# Substitutions in a helical minibinder against a bacterial DUF1844 protein

The target was a bacterial DUF1844 domain-containing protein, and the sequence used may represent a single domain of it. Its binding site combined a largely hydrophobic helical surface, bordered by charged side chains, with a loop carrying a phenylalanine and several polar residues.

Target sequence: MSLVRNLAATAAANLGEMPNPFTGQVEVDLDGARQVIDLLQALQMKTQGNLTADEARLLESLLYDLKIAVVNRQKPKTSKKS

Starting minibinder, 78 residues: SPLEEAQIAAFRNALADYREAKEIISELIGDPEDVEELMEKFEKALRHIINRVGRRSPRLKREFERLFEEAKKYVREN

Folding the sequences together gives this model.
């Protein structure tokens, strides 16, 4: 599961949640985040039934949080009015 | 520079995950088409990193590309 945690950390860095270790800066890269999330989703689907219950819950939780963060970064200042 | 060395080290760590990913995924899935599909997605994500870094530093782009080619050769051979 270290692979999954490392991928999730990379996606979080692409969402501006921590300094990006590859660029050395805090910045948002939605395309990069989506590519990592797509990889994690495919991993989840293709390993279905071969993970322990704890591993499946971790992967599901990480994907859920990352997808929410992507949505929040697309329009961080939503127009409540008009 | 110390910053560039840290960036290179981070990419080496990502490439270590890429190498391990093939072994881990092959044990869990078994279907070589599914394994190949996942590895292609991983490669796409790594290529994206190279392109992002390359906008600011042609030197780091060259270093990351060299390291990536070595890792892809490793994965292809194993």
């Amino acid at each position: 599961m270290s692979l999954v945690r490392n991928l999730a950390a990379t996606a979080a860095a692409n969402l501006g949640e921590m300094p990006n270790p590859f660029t050395g800066q805090v910045e948002v890269d939605l395309d990069g985040a989506r590519q990592v999330i797509d990889l994690l989703q495919a991993l989840q689907m293709k390993t279905q039934g071969n993970l322990t219950a704890d591993e499946a819950r971790l992967l599901e939780s990480l994907l859920y949080d990352l997808k929410i963060a992507v949505v929040n970064r697309q329009k961080p200042k939503t127009s409540k009015k008009s | 520079s110390p910053l560039e060395e840290a960036q290179i080290a981070a990419f080496r760590n990502a490439l270590a995950d890429y190498r391990e990913a093939k072994e881990i995924i092959s044990e869990l899935i078994g279907d070589p088409e599914d394994v190949e599909e996942l590895m292609e997605k991983f490669e796409k994500a790594l290529r994206h990193i190279i392109n992002r870094v390359g906008r600011r530093s042609p030197r780091l782009k060259r270093e990351f590309e060299r390291l990536f080619e070595e890792a892809k050769k490793y994965v292809r051979e194993n």

All structures and outcomes were computed, so statements about binding describe the quality of a modelled interface and were not tested by experiment.

The binder met the target through its first two helices. Each round applied one or two substitutions to the parent, the best design up to that point, and was judged against it.

## Round 1: I25V

I25V, in helix 1, was predicted to be neutral. Binder Ile25 had rested against target Leu43, which the shorter valine only grazed, and binder Leu28 lost its contact with target Leu51. These contacts apparently contributed little in the starting design, which remained the parent.

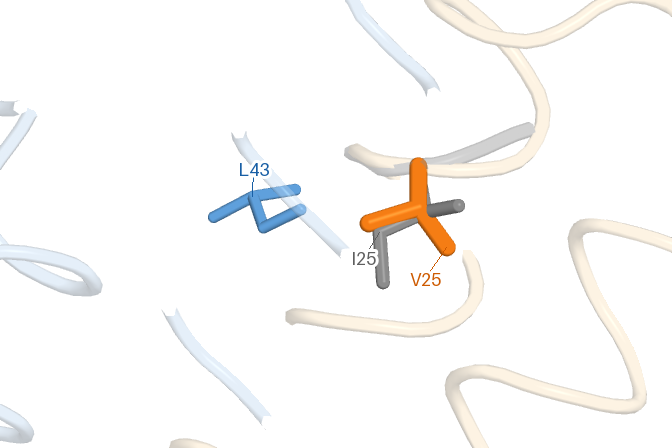
I25V beside target Leu43, with the old side chain in gray, the new one in orange and the target in blue. Dashes in these pictures mark polar contacts in a single prediction; the discussion ignores those that don't recur across predictions.

## Round 2: F42Y

Predicted affinity was essentially unchanged by F42Y in helix 2. Like the phenylalanine, the tyrosine lay against target Leu3, Leu7 and Leu39, although binder Ile25 lost its packing with target Leu43. The shared aromatic ring probably did the work, since leucine side chains offer a hydroxyl no hydrogen-bond partner. Phe42 was retained.

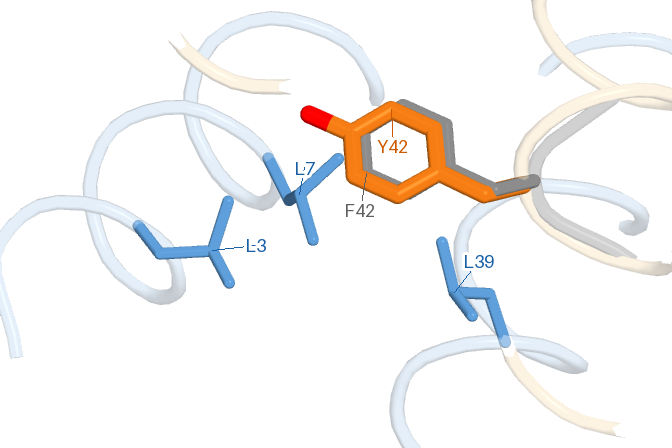
F42Y with target Leu3, Leu7 and Leu39.

## Round 3: D34T and L38W

The helix 2 pair D34T and L38W performed on a par with the parent in silico. Binder Leu38 had contacted target Ala42, Leu43 and Lys46. Tryptophan kept the first two, reached target Leu7 and Leu39, and hydrogen-bonded to the Leu39 backbone. Binder Thr34 still touched target Lys46, but the salt bridges to that lysine from binder positions 34 and 37 disappeared. Added burial may have offset lost charge pairing, though neither substitution was tested alone. Neither was kept.

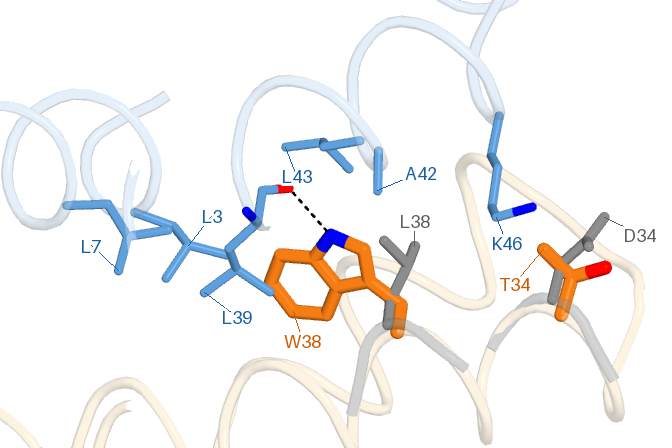
D34T and L38W with target Leu3, Leu7, Leu39, Ala42, Leu43 and Lys46.

## Round 4: A14N and A45P

Combining A14N in helix 1 with A45P in helix 2 gave a predicted loss. Binder Ala14 had sat against target Phe22, which asparagine scarcely reached. Proline made closer contact with target Gln35 and Val36 than Ala45 had, but packing was lost between binder Asp17 and target Leu3, and between binder Lys41 and target Asp38 and Leu39. A polar amide beside an aromatic ring and a proline within a helix were both plausible causes. The pair was discarded.

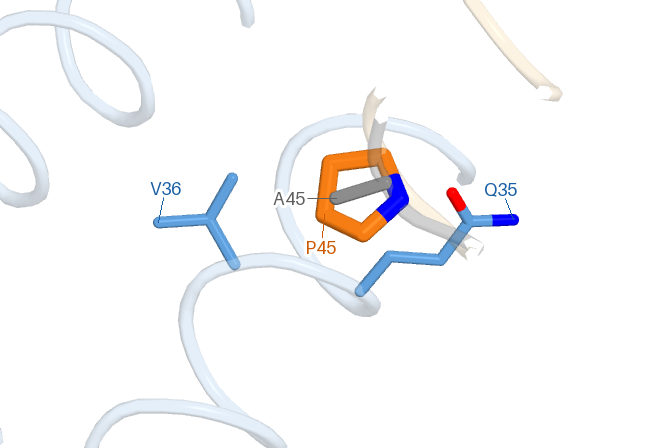
A45P with target Gln35 and Val36.

## Round 5: L38K

L38K was predicted to be strongly deleterious. Binder Leu38 had occupied the surface formed by target Ala42, Leu43 and Lys46, whereas the variant could not be placed reliably on the target, leaving no new contacts to interpret. A likely explanation was the cost of burying a positive charge on hydrophobic residues next to another lysine. The parent kept its leucine.

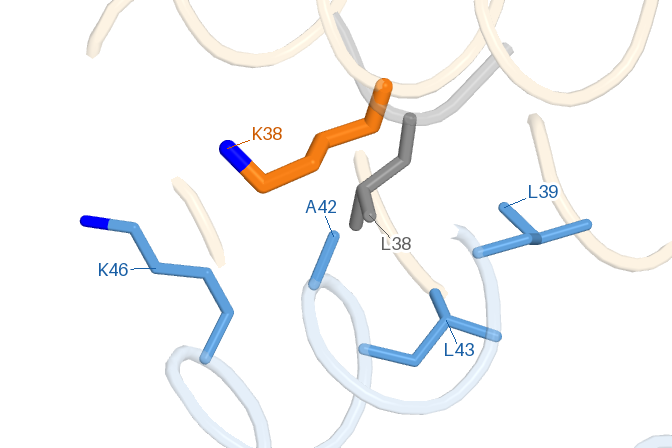
L38K with target Leu39, Ala42, Leu43 and Lys46.

## Round 6: L38V and K41R

Together, L38V and K41R left predicted affinity about level. Binder Val38 held on to target Ala42 and Leu43 but fell short of Lys46. One helical turn along, binder Arg41 preserved the lysine's contacts with target Leu39 and Ala42 without its salt bridge to Asp38. The bridge from binder Arg56 to target Glu27 also lapsed. Taken with the tryptophan and lysine variants, this suggested that hydrophobicity mattered more than size at binder position 38. The parent was unchanged.

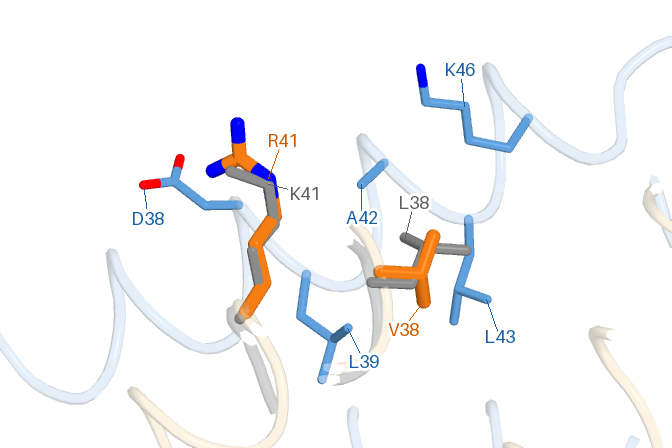
L38V and K41R with target Asp38, Leu39, Ala42, Leu43 and Lys46.

## Round 7: K44A

K44A, in helix 2, brought neither a predicted gain nor a loss. Binder Lys44 had lain along target Gln35, and truncation to alanine removed most of that contact. Packing between these flexible polar side chains seemed to be worth little. The substitution was not adopted.

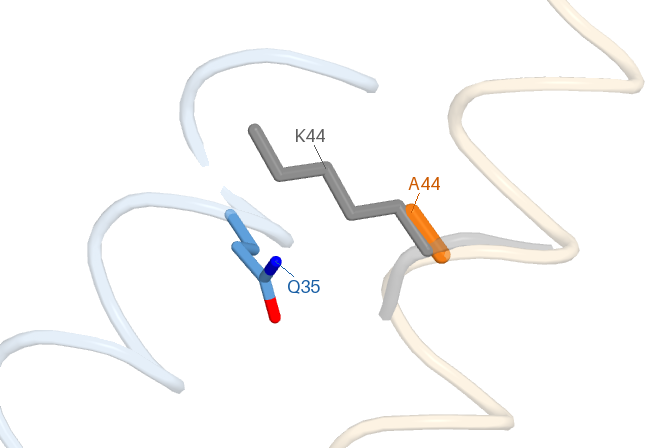
K44A with target Gln35.

## Round 8: I29V and A45I

The design carrying I29V and A45I outperformed the parent in silico. In helix 1, Val29 contacted target Lys46 and Thr47 just as isoleucine had. In helix 2, where Ala45 had only brushed target Gln35 and Val36, isoleucine packed against both and against Leu39. Binder Leu38 also gained target Leu39, while contacts from binder Ile25 to target Leu43 and from binder His48 to target Asp31 fell away.

Filling hydrophobic space at position 45 was the more evident explanation, but the effects of the two substitutions were not separated. Both passed into the new parent.

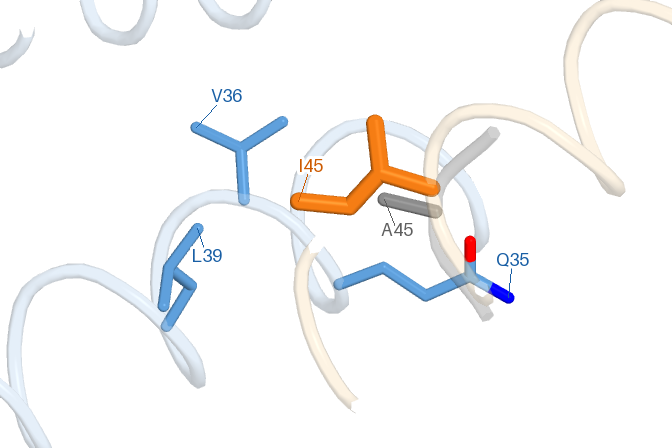
A45I with target Gln35, Val36 and Leu39.

## Round 9: I49F

Predicted affinity fell with I49F in helix 2. Binder Ile49 had contacted target Phe22, and phenylalanine kept that contact while extending to target Thr10 and Asn14. The contacts alone did not explain the loss, although the rigid ring may have crowded these polar residues or screened them from water. Ile49 stayed.

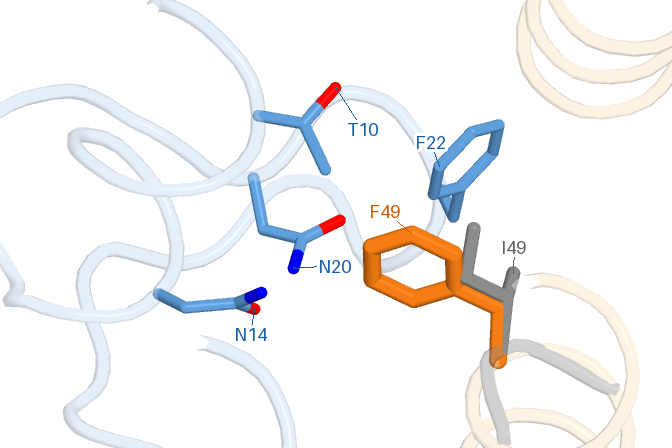
I49F with target Thr10, Asn14, Asn20 and Phe22.

## Round 10: R52K

The R52K variant was expected to bind about as well as the parent. From helix 2, lysine reproduced the arginine's salt bridges to target Glu27 and Asp29 and added a contact with Thr23 in the same loop. The two cations appeared interchangeable here, and the lysine was not carried forward.

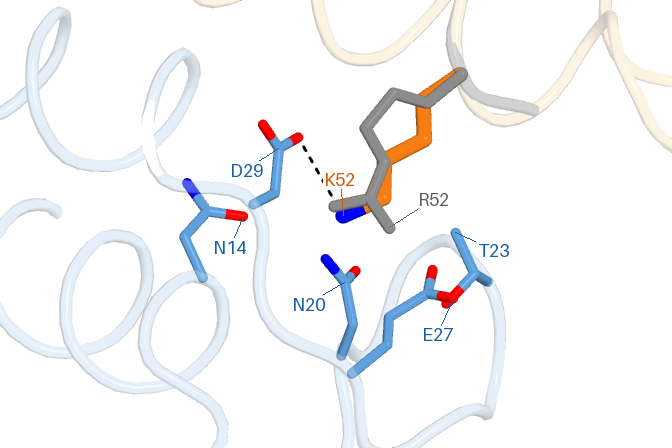
R52K with target Asn14, Asn20, Thr23, Glu27 and Asp29.

## Round 11: I25F

I25F produced a predicted gain. In the parent, Ile25 made only marginal contact with target Leu43. Phenylalanine spanned target Leu3 and Leu43, and neighbouring binder Ile24 also came to rest on Leu3. The larger ring probably covered hydrophobic surface beyond the reach of isoleucine or valine, consistent with the neutral result of shortening this side chain earlier. The variant became the parent.

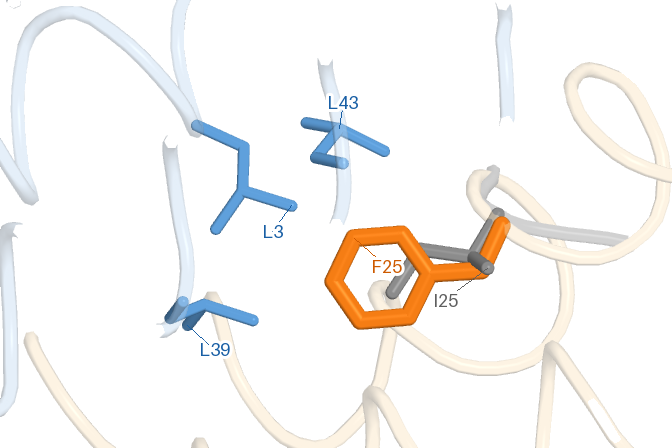
I25F with target Leu3, Leu39 and Leu43.

## Round 12: R52Q

R52Q was predicted to be beneficial. In this parent, Arg52 had formed salt bridges with target Glu27 and Asp29, touched Thr23 and hydrogen-bonded to Asn14. Glutamine gave up the charge pairs and formed hydrogen bonds with target Asn14, Asn20 and Asp29. Elsewhere, binder His48 gained packing with target Gly32, and binder Asp17 lost packing with target Asn6.

A compact amide that both donates and accepts hydrogen bonds may have matched this polar cluster better than the long cations of arginine and lysine. Gln52 was carried forward.

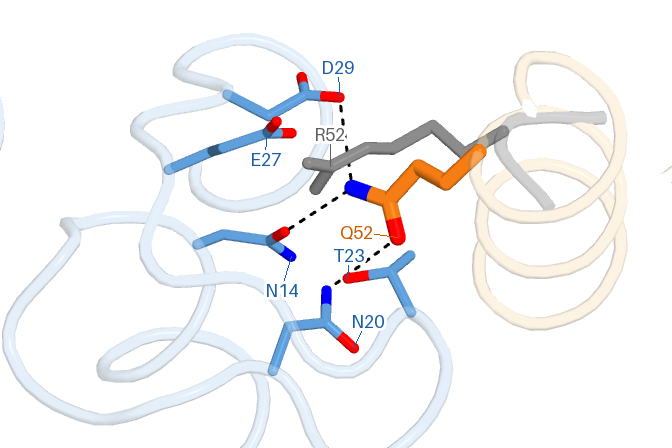
R52Q with target Asn14, Asn20, Thr23, Glu27 and Asp29.

## Round 13: D34E

D34E made no appreciable difference in silico. The longer acid stayed in contact with target Lys46 but did not form the aspartate's salt bridge. Packing also lapsed between binder Glu37 and that lysine, and between binder Ile24 and target Leu3. The bridge from position 34 seemed dispensable, perhaps because Glu37 still supplied a countercharge. The parent retained Asp34.

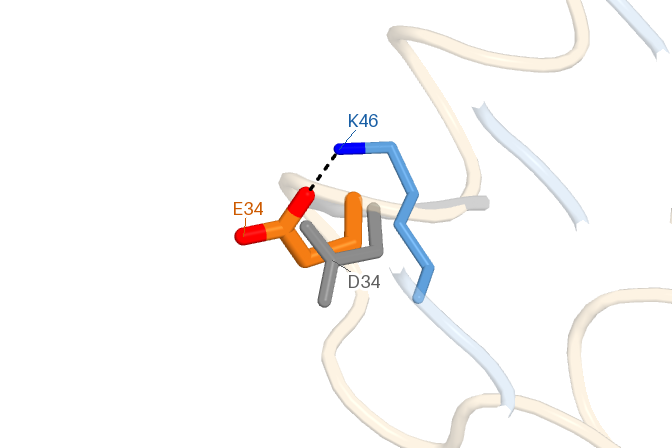
D34E with target Lys46.

## Round 14: V29Y and L38V

With V29Y and L38V, the design was expected to be a much weaker binder. Binder Tyr29 added target Thr47 to the Lys46 contact made by valine. Binder Val38 kept target Leu39, Leu43 and Lys46 but lost Ala42, and binder Ile24 parted from target Leu3.

These modest shifts did not account for so large a decline. Because L38V had been tolerated in round 6, the bulky tyrosine was the likelier cause, but that round involved a different parent and a different accompanying substitution. Both changes were dropped.

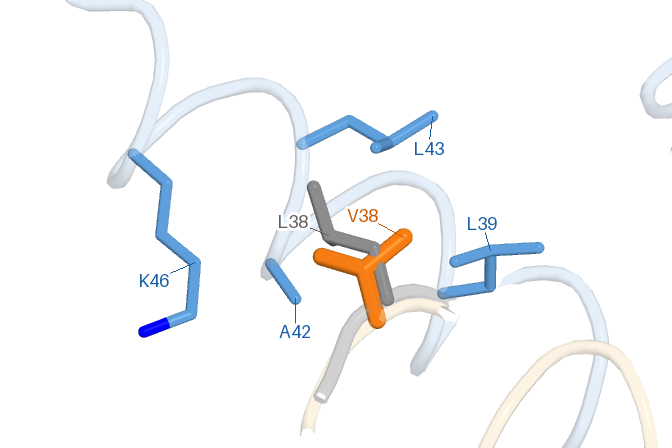
L38V with target Leu39, Ala42, Leu43 and Lys46.

## Round 15: H48R

The predicted effect of H48R, in helix 2, was neutral. Binder His48 had hydrogen-bonded to target Asp29 and nestled against Asp29, Asp31, Gly32 and Gln35. Arginine formed salt bridges with both aspartates but lost the glycine contact. The charge pairs may merely have compensated for the histidine's close fit, and His48 was kept.

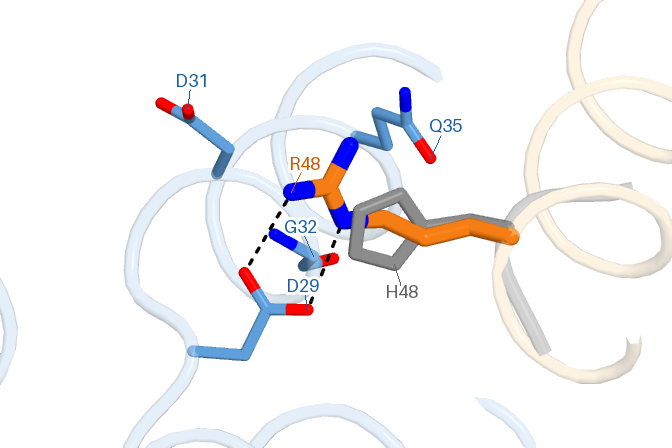
H48R with target Asp29, Asp31, Gly32 and Gln35.

## Round 16: E37K

Predicted affinity held steady after the charge reversal E37K in helix 2. Binder Glu37 had formed a salt bridge with target Lys46, whereas the new lysine found no lasting partner on the target. Binder Leu38 also lost contact with Lys46. The position was probably exposed enough for a like charge to turn towards solvent. The substitution was not retained.

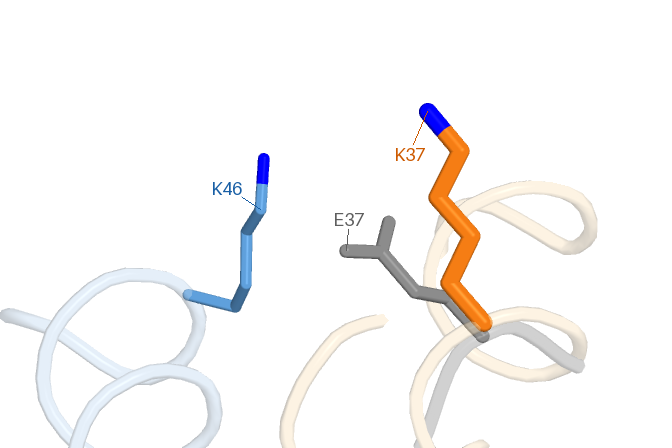
E37K with target Lys46.

## Final design: I25F, I29V, A45I and R52Q

The best design was the one produced in round 12. It far outperformed the starting minibinder in silico, and its interface was predicted with confidence.

Final sequence: SPLEEAQIAAFRNALADYREAKEIFSELVGDPEDVEELMEKFEKILRHIINQVGRRSPRLKREFERLFEEAKKYVREN

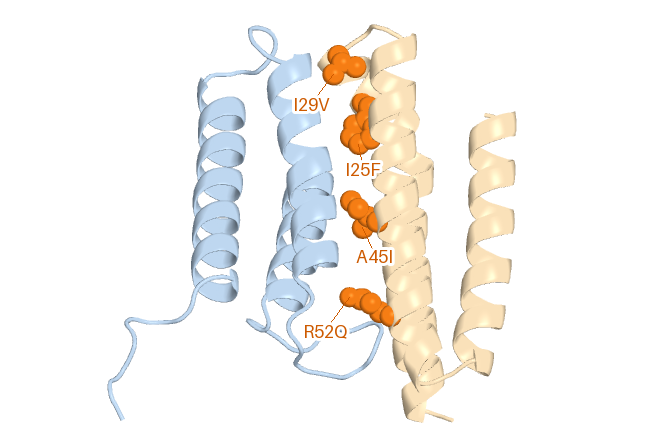
The final complex, with the target in pale blue, the binder in pale orange and the side chains changed by I25F, I29V, A45I and R52Q as orange spheres.

## What the predictions favored

The predictions favored a well-filled hydrophobic interface over target Leu3, Leu7, Val36, Leu39, Ala42 and Leu43. On the binder, this meant aromatic rings at positions 25 and 42, a nonpolar side chain at 38, and isoleucine at 45 together with valine at 29. Binder Gln7, Ala10, Phe11, Ala14, Ile49 and Val53 surrounded target Phe22.

At the polar cluster of target Asn14, Asn20 and Asp29, a hydrogen-bonding glutamine at binder position 52 was preferred to a positive charge, while position 48 accepted histidine or arginine. Salt bridges from binder positions 34, 37, 41 and 56 appeared less important, as each was lost in a variant with little predicted change.

The predictions argued against lysine at binder position 38 and phenylalanine at 49. They also disfavored A14N with A45P and, strongly, V29Y with L38V, without isolating the cause within either pair. Additional contacts alone did not ensure a predicted gain, and side chains appeared to do best when their size and polarity matched the surface they faced.